Student: The target is a DUF433 domain-containing protein from Verrucomicrobiota.

Its sequence is: MEATMSTTAVDVGSLVVRSARVVGGKPCLRGHRVPVHRIAGWWRLGLSLEEIGEKVPSLGPAEIHAALAYYHLNRAEIEGYLEEDREALGSVAASDRSA

The starting minibinder is: NRFSRREFTKEIYILIIIIYFFLLDLVETFSDIAILIKDGSEKSEVENVIKYAIHLIKEIRKDAKKLEEELKQ

Structure prediction before any mutation:
């Protein structure tokens, strides 16, 4: 069998990155300043993936799914950032979607 | 009826939270701008982050207008 093109697939993990200069080094979508915890926060409010995409039109479905996958795999971390958001806003934290 | 009293209240609550999320992101974005300037980053990189801040401001204005309309009902 000739050499295959099996290595041309996009690495989904590469869609989530950290940079000290972007949102204090918190996980964000590559090429965007949108943190994973923002996507997770909207999802926990009950927004659909379509509604989330409408809030950040530059993101495609792949980025939104990658953020949610990162959230579900790193729940304690991301929920910690959501708690920081809640503390910053006082008592306006939205409904909680249980895991 | 398209909107019940519970759904109308829920929609207003969700809009308020969405606006607050954008406001938090705006504050963070200006913090990032300050860091970039302090670090001597390229002018074009700072300008791109400012463009993102402007986008957040536009989204806040849009959602605030929606909130105003919902409160009239």
């Amino acid at each position: 069998m000739e050499a295959t093109m099996s290595t041309t697939a996009v690495d989904v993990g590469s869609l989530v990155v950290r940079s000290a200069r972007v949102v204090g080094g918190k996980p964000c979508l590559r090429g965007h300043r949108v943190p994973v915890h923002r996507i997770a926060g909207w999802w926990r409010l009950g927004l659909s993936l379509e509604e989330i995409g409408e809030k950040v039109p530059s993101l495609g479905p792949a980025e939104i799914h990658a953020a949610l996958a990162y959230y579900h795999l790193n729940r304690a971390e991301i929920e910690g950032y959501l708690e920081e958001d809640r503390e910053a806003l006082g008592s306006v934290a939205a409904s909680d979607r249980s895991a | 009826n398209r909107f019940s009293r519970r759904e109308f209240t829920k929609e207003i609550y969700i809009l308020i939270i969405i606006i607050y999320f954008f406001l938090l992101d705006l504050v963070e974005t200006f913090s990032d701008i300050a860091i970039l300037i302090k670090d001597g980053s390229e002018k074009s990189e700072v300008e791109n982050v400012i463009k993102y801040a402007i986008h957040l401001i536009k989204e806040i204005r849009k959602d605030a207008k929606k909130l105003e309309e919902e409160l009239k009902q």

Tutor: Every structure and outcome here is a computer prediction, not a laboratory measurement.

Student: Suppose someone makes the swap D25E in the binder. Would that be an upgrade for binding?

Tutor: No, a predicted downgrade. D25, on helix 1, rests against target R38 and forms a salt bridge with it. E25 only grazes the target's R33, V34, P35 and R38. The charge is unchanged, so glutamate's extra methylene probably puts the acid out of position. The starting design remains our template, the best so far.

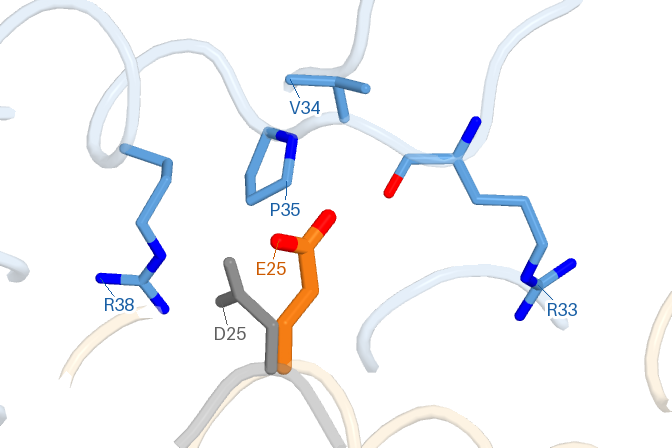
D25E near target R33, V34, P35 and R38, with the old side chain gray, the new one orange and target residues blue. Dashes in these pictures mark polar contacts in a single prediction; the text goes by what most predictions agree on, which may be fewer bonds.

Student: After K66A, does binding go down?

Tutor: No, it is predicted to stay about level. K66, on helix 2, holds a positive charge near target K55. Alanine removes it and makes no lasting contact, while binder Y52 picks up target V34. Any repulsion seems to cost little, and the template keeps K66.

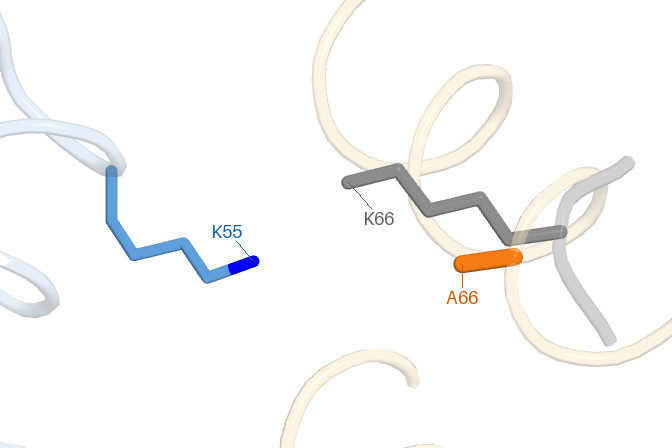
K66A with target K55.

Student: What's Y52W likely to do to binding?

Tutor: Likely enhance it, by the prediction. Y52, on helix 2, lies against target R33. Tryptophan keeps that contact and reaches target V34 and V56, while binder H55 gains a hydrogen bond to the backbone of target K55. The larger ring plausibly covers the nonpolar valines better. This design becomes the template.

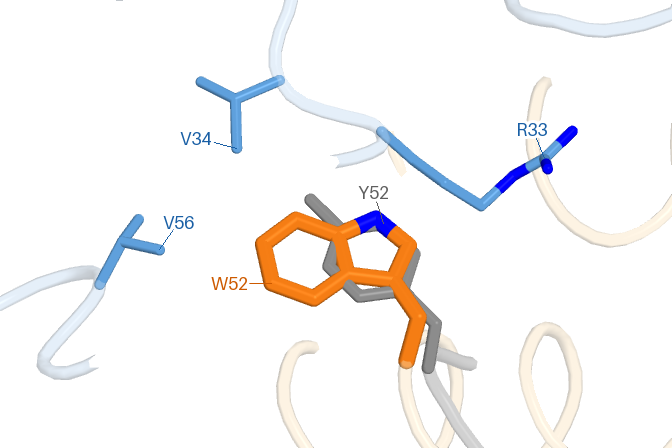
Y52W with target R33, V34 and V56.

Student: Would swapping in I18S be an upgrade?

Tutor: No, it is modelled as a downgrade. I18, on helix 1, nestles against target L47 and K55. Serine instead touches target W42 and hydrogen-bonds to K55. That bond apparently cannot repay the lost hydrophobic packing, so I18 stays.

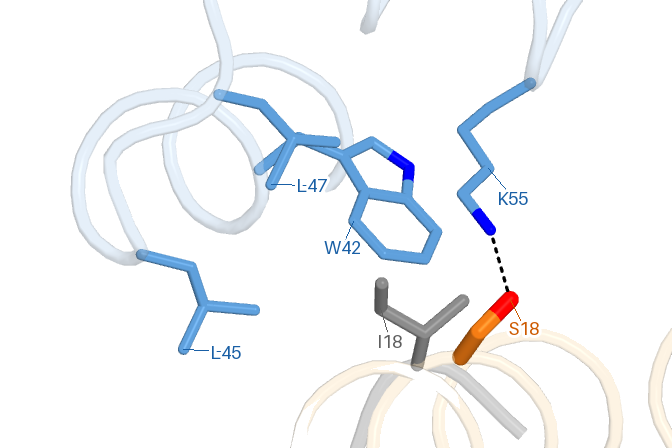
I18S among target W42, L45, L47 and K55.

Student: Does binding drop with E28T?

Tutor: No, it is expected to hold roughly steady. In the template, E28 on helix 1 touches target V23 and hydrogen-bonds to the backbone of target G24. Threonine keeps only the V23 contact, which suggests the hydrogen bond is dispensable. With no clear gain, E28 remains.

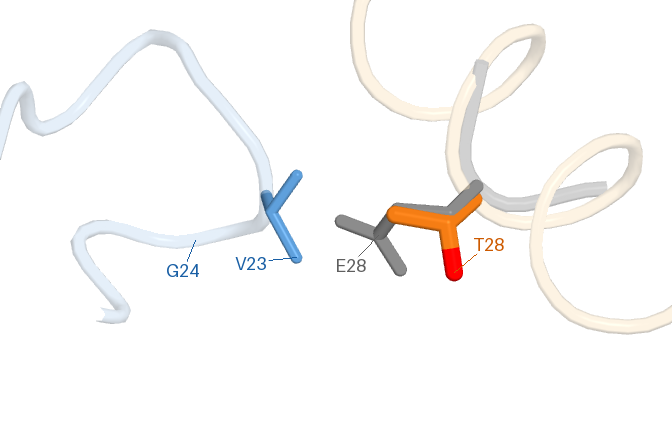
E28T beside target V23 and G24.

Student: What's the likely effect of W52L?

Tutor: Diminished binding, in the prediction. Leucine still meets target R33 but loses V34 and V56. Being hydrophobic is apparently not enough here: the side chain seems to need the breadth to span this patch. The template keeps W52.

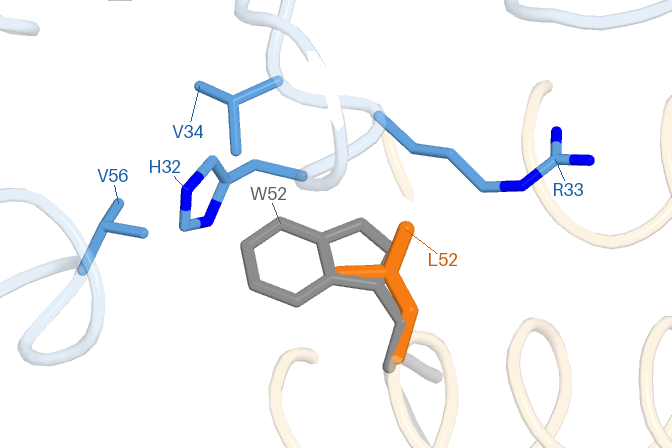
W52L with target H32, R33, V34 and V56.

Student: Suppose it is W52E instead. An upgrade?

Tutor: No, a large predicted downgrade. Glutamate holds none of tryptophan's contacts, and binder H55 loses its bond to the target backbone. An acid might seem a natural partner for target R33, but no steady salt bridge forms, and a charged group is presumably poor cover for valines.

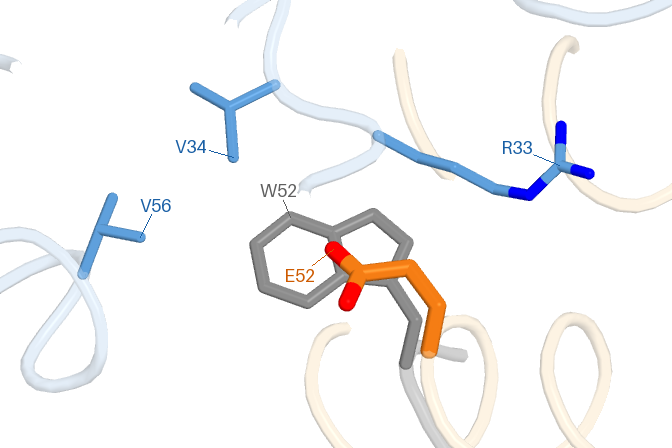
W52E with target R33, V34 and V56.

Student: After E59D, does binding go down?

Tutor: Yes, predicted binding falls sharply. E59, on helix 2, only brushes target E54 and K55, and the shorter aspartate brushes K55 alone. Such faint contacts don't explain so large a loss. E59 stays.

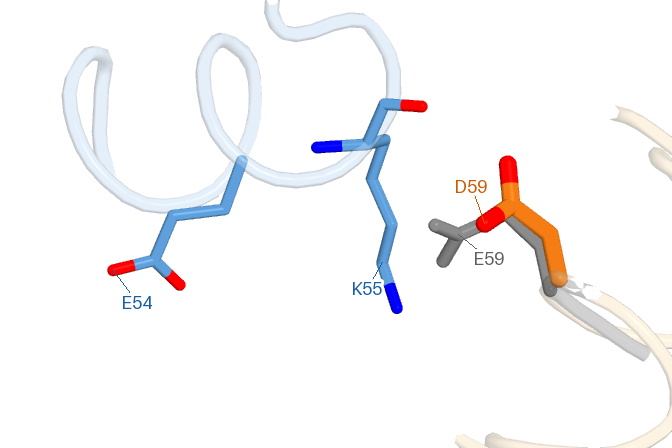
E59D near target E54 and K55.

Student: What's H55M likely to do?

Tutor: Likely diminish binding greatly, the prediction says. Binder H55, on helix 2, hydrogen-bonds to the backbone of target K55, whereas methionine just skims that residue. Binder K66 also ends up near the same target lysine, like charge to like charge. Losing histidine's polar ring probably removes an anchor, so the template is unchanged.

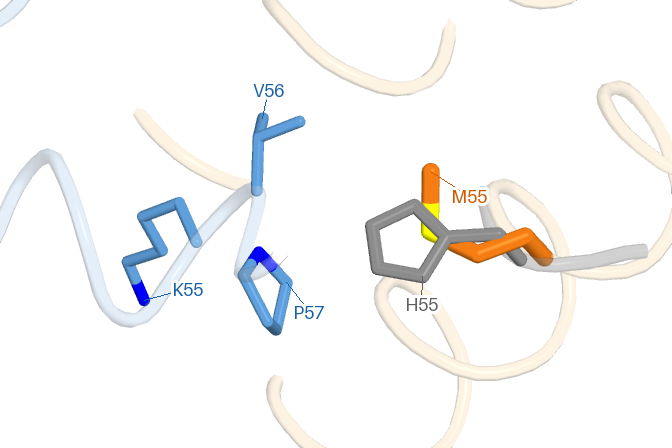
Binder swap H55M with target K55, V56 and P57.

Student: If someone swaps in Y20Q, is that an upgrade?

Tutor: Yes, a predicted upgrade. In the template, Y20 on helix 1 leans on target A88 and L89 and hydrogen-bonds to the L89 backbone. Glutamine retains only the packing against L89, but binder L24 now reaches that leucine too. Removing the bulky ring may let the helices settle together, though the contacts don't fully explain the gain. Q20 joins W52 in the template.

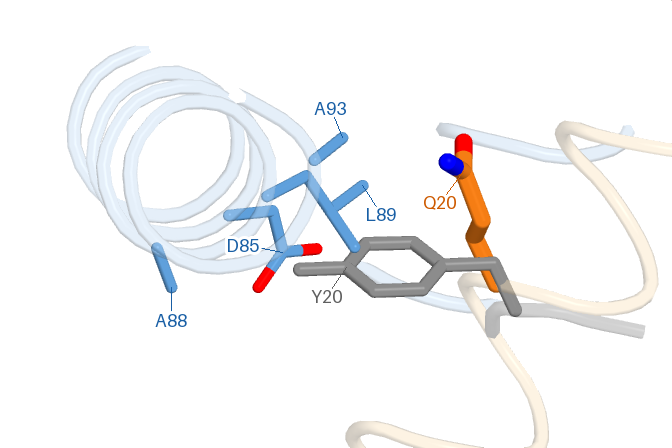
Y20Q with target D85, A88, L89 and A93.

Student: Does Y13L lower binding?

Tutor: No, computed binding stays about level. Neither tyrosine nor leucine at this helix 1 position keeps in contact with the target, so there is probably little to gain or lose. Y13 is retained.

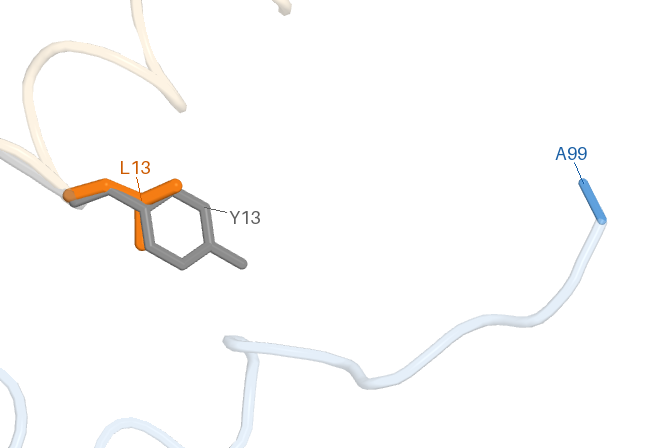
Y13L with target A99.

Student: What is E28L likely to do to binding?

Tutor: It is predicted to diminish it. Leucine loses the bond to target G24 and hardly reaches target V23. Binder D25 and D32 also stop packing against target R38 and V22, respectively. Target K55 gains packing from binder E59 and a salt bridge from binder D63, apparently without compensating. Since threonine gives up the G24 bond harmlessly, the looser packing along helix 1 is the likelier cause. E28 stays.

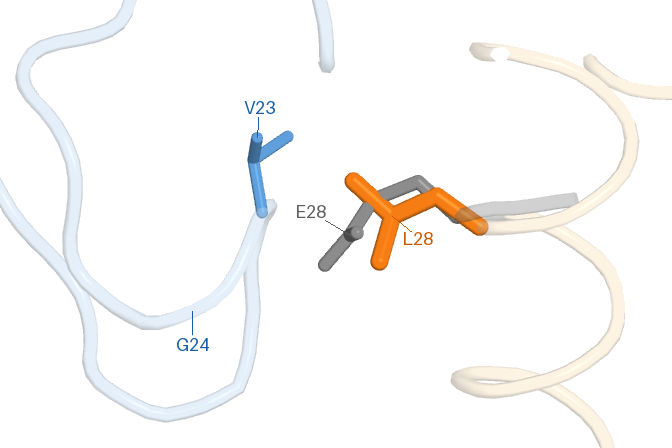
E28L beside target V23 and G24.

Student: Would E68K be an upgrade?

Tutor: No, more of a wash in the prediction. This reverses a charge near the end of helix 2, but neither residue engages the target steadily, which probably explains the indifference. The swap is not carried forward.

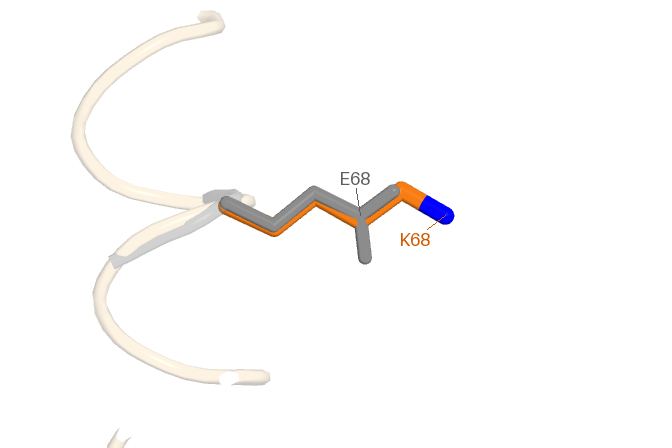
E68K, with no target residue close enough to be drawn.

Student: After E59K, does binding fall?

Tutor: Yes, it is modelled to fall steeply. Lysine trades glutamate's glancing contacts with target E54 and K55 for a hydrogen bond to the E54 backbone. A positive charge near target K55 may be unwelcome, but charge cannot be the whole story, because aspartate also fares badly here.

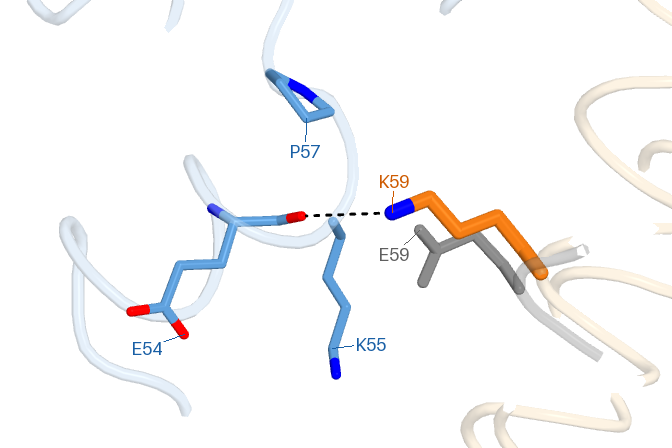
E59K near target E54, K55 and P57.

Student: And what's E59L likely to do?

Tutor: Likely diminish binding a great deal, as computed. Leucine makes only faint contact with target K55 and P57. Binder D63 gains a salt bridge to target K55, but binder W52 loses target V56, and binder H55 loses its backbone bond. Perhaps glutamate's length and charge together help seat this stretch of helix 2, although its own contacts don't show how. The template keeps E59.

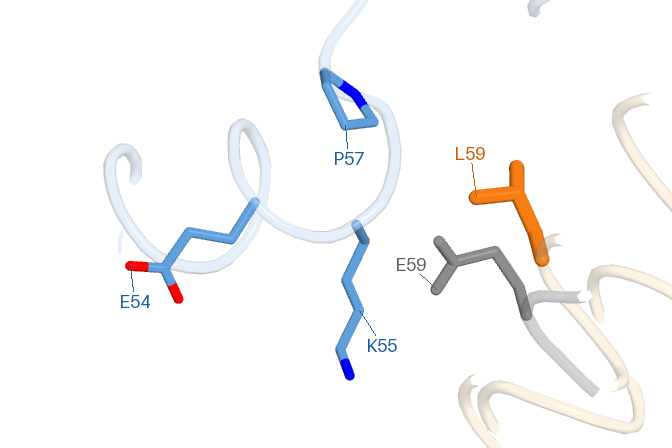
E59L near target E54, K55 and P57.

Student: Suppose F8R goes in. Is that an upgrade?

Tutor: No, it is predicted to be a wash. F8 sits in a binder loop, and neither it nor arginine has a stable target contact. Binder D32 loses its packing against target V22, seemingly at little cost. F8 remains.

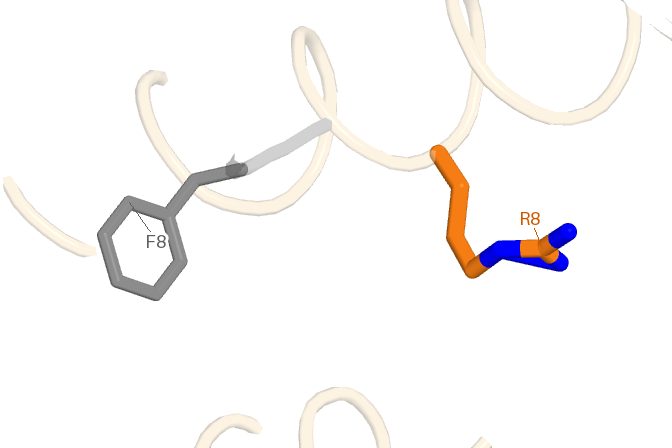
F8R, with the old binder laid onto the new pose and no target residue near enough to draw.

Student: Does binding go down with D39E?

Tutor: No, it is expected to stay about the same. D39, on helix 1, lies against target R21 and forms a salt bridge with it. Glutamate loses the packing but keeps the bridge, perhaps because an arginine on a loop can adjust to a longer partner. The template keeps D39.

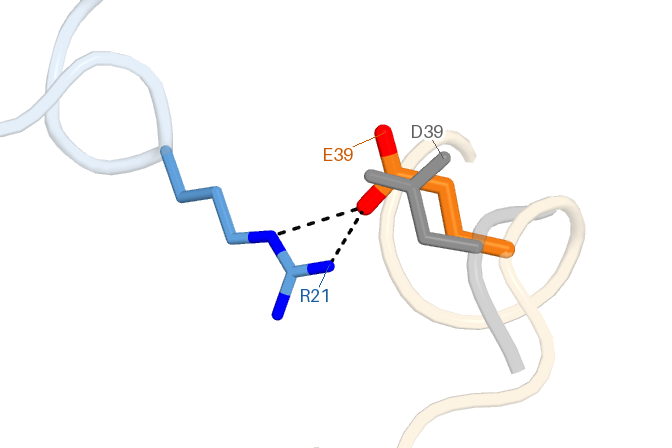
D39E with target R21.

Student: Which design comes out best overall?

Tutor: The one carrying Y20Q/Y52W. It is predicted to bind far better than the starting design, and its interface is modelled with confidence.

Its sequence is: NRFSRREFTKEIYILIIIIQFFLLDLVETFSDIAILIKDGSEKSEVENVIKWAIHLIKEIRKDAKKLEEELKQ

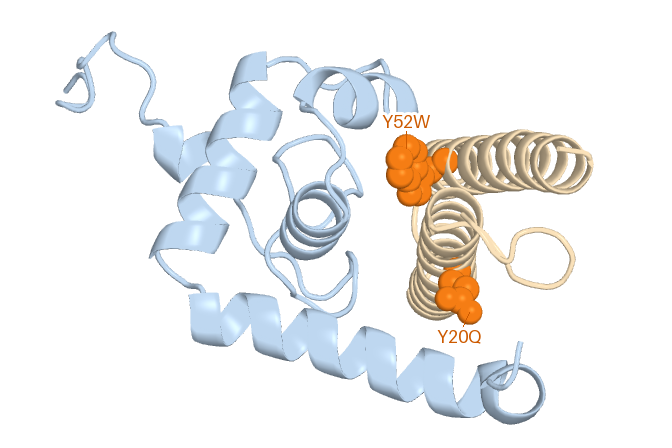
The whole final complex, with the target pale blue, the binder pale orange and the Y20Q/Y52W side chains as orange spheres.

Student: So what does this target want from a binder?

Tutor: The predictions favor a hydrophobic face on helix 1. Binder I17, I18, F21 and F22 cover the target patch around W42, L45 and L47, and binder L24 meets target D85 and L89. Of these, only I18 is tested by a swap, and it does better than a small polar residue. At binder position 20, glutamine is favored over tyrosine.

Further along, binder acids pair with target arginines: D25 with R38, D32 with R33, and D39 with R21. Position 25 favors the shorter aspartate, while 39 accepts either acid. Position 28 takes glutamate or threonine, both of which stay against target V23.

On helix 2, the predictions favor tryptophan at 52 to span target R33, V34 and V56, histidine at 55 to bond with the target backbone, and glutamate at 59 despite its light contacts. The swaps at binder positions 8, 13, 66 and 68 make little difference. For predicted binding, avoid serine at 18, glutamate at 25 and leucine at 28 or 52, and above all avoid glutamate at 52, methionine at 55, and aspartate, lysine or leucine at 59.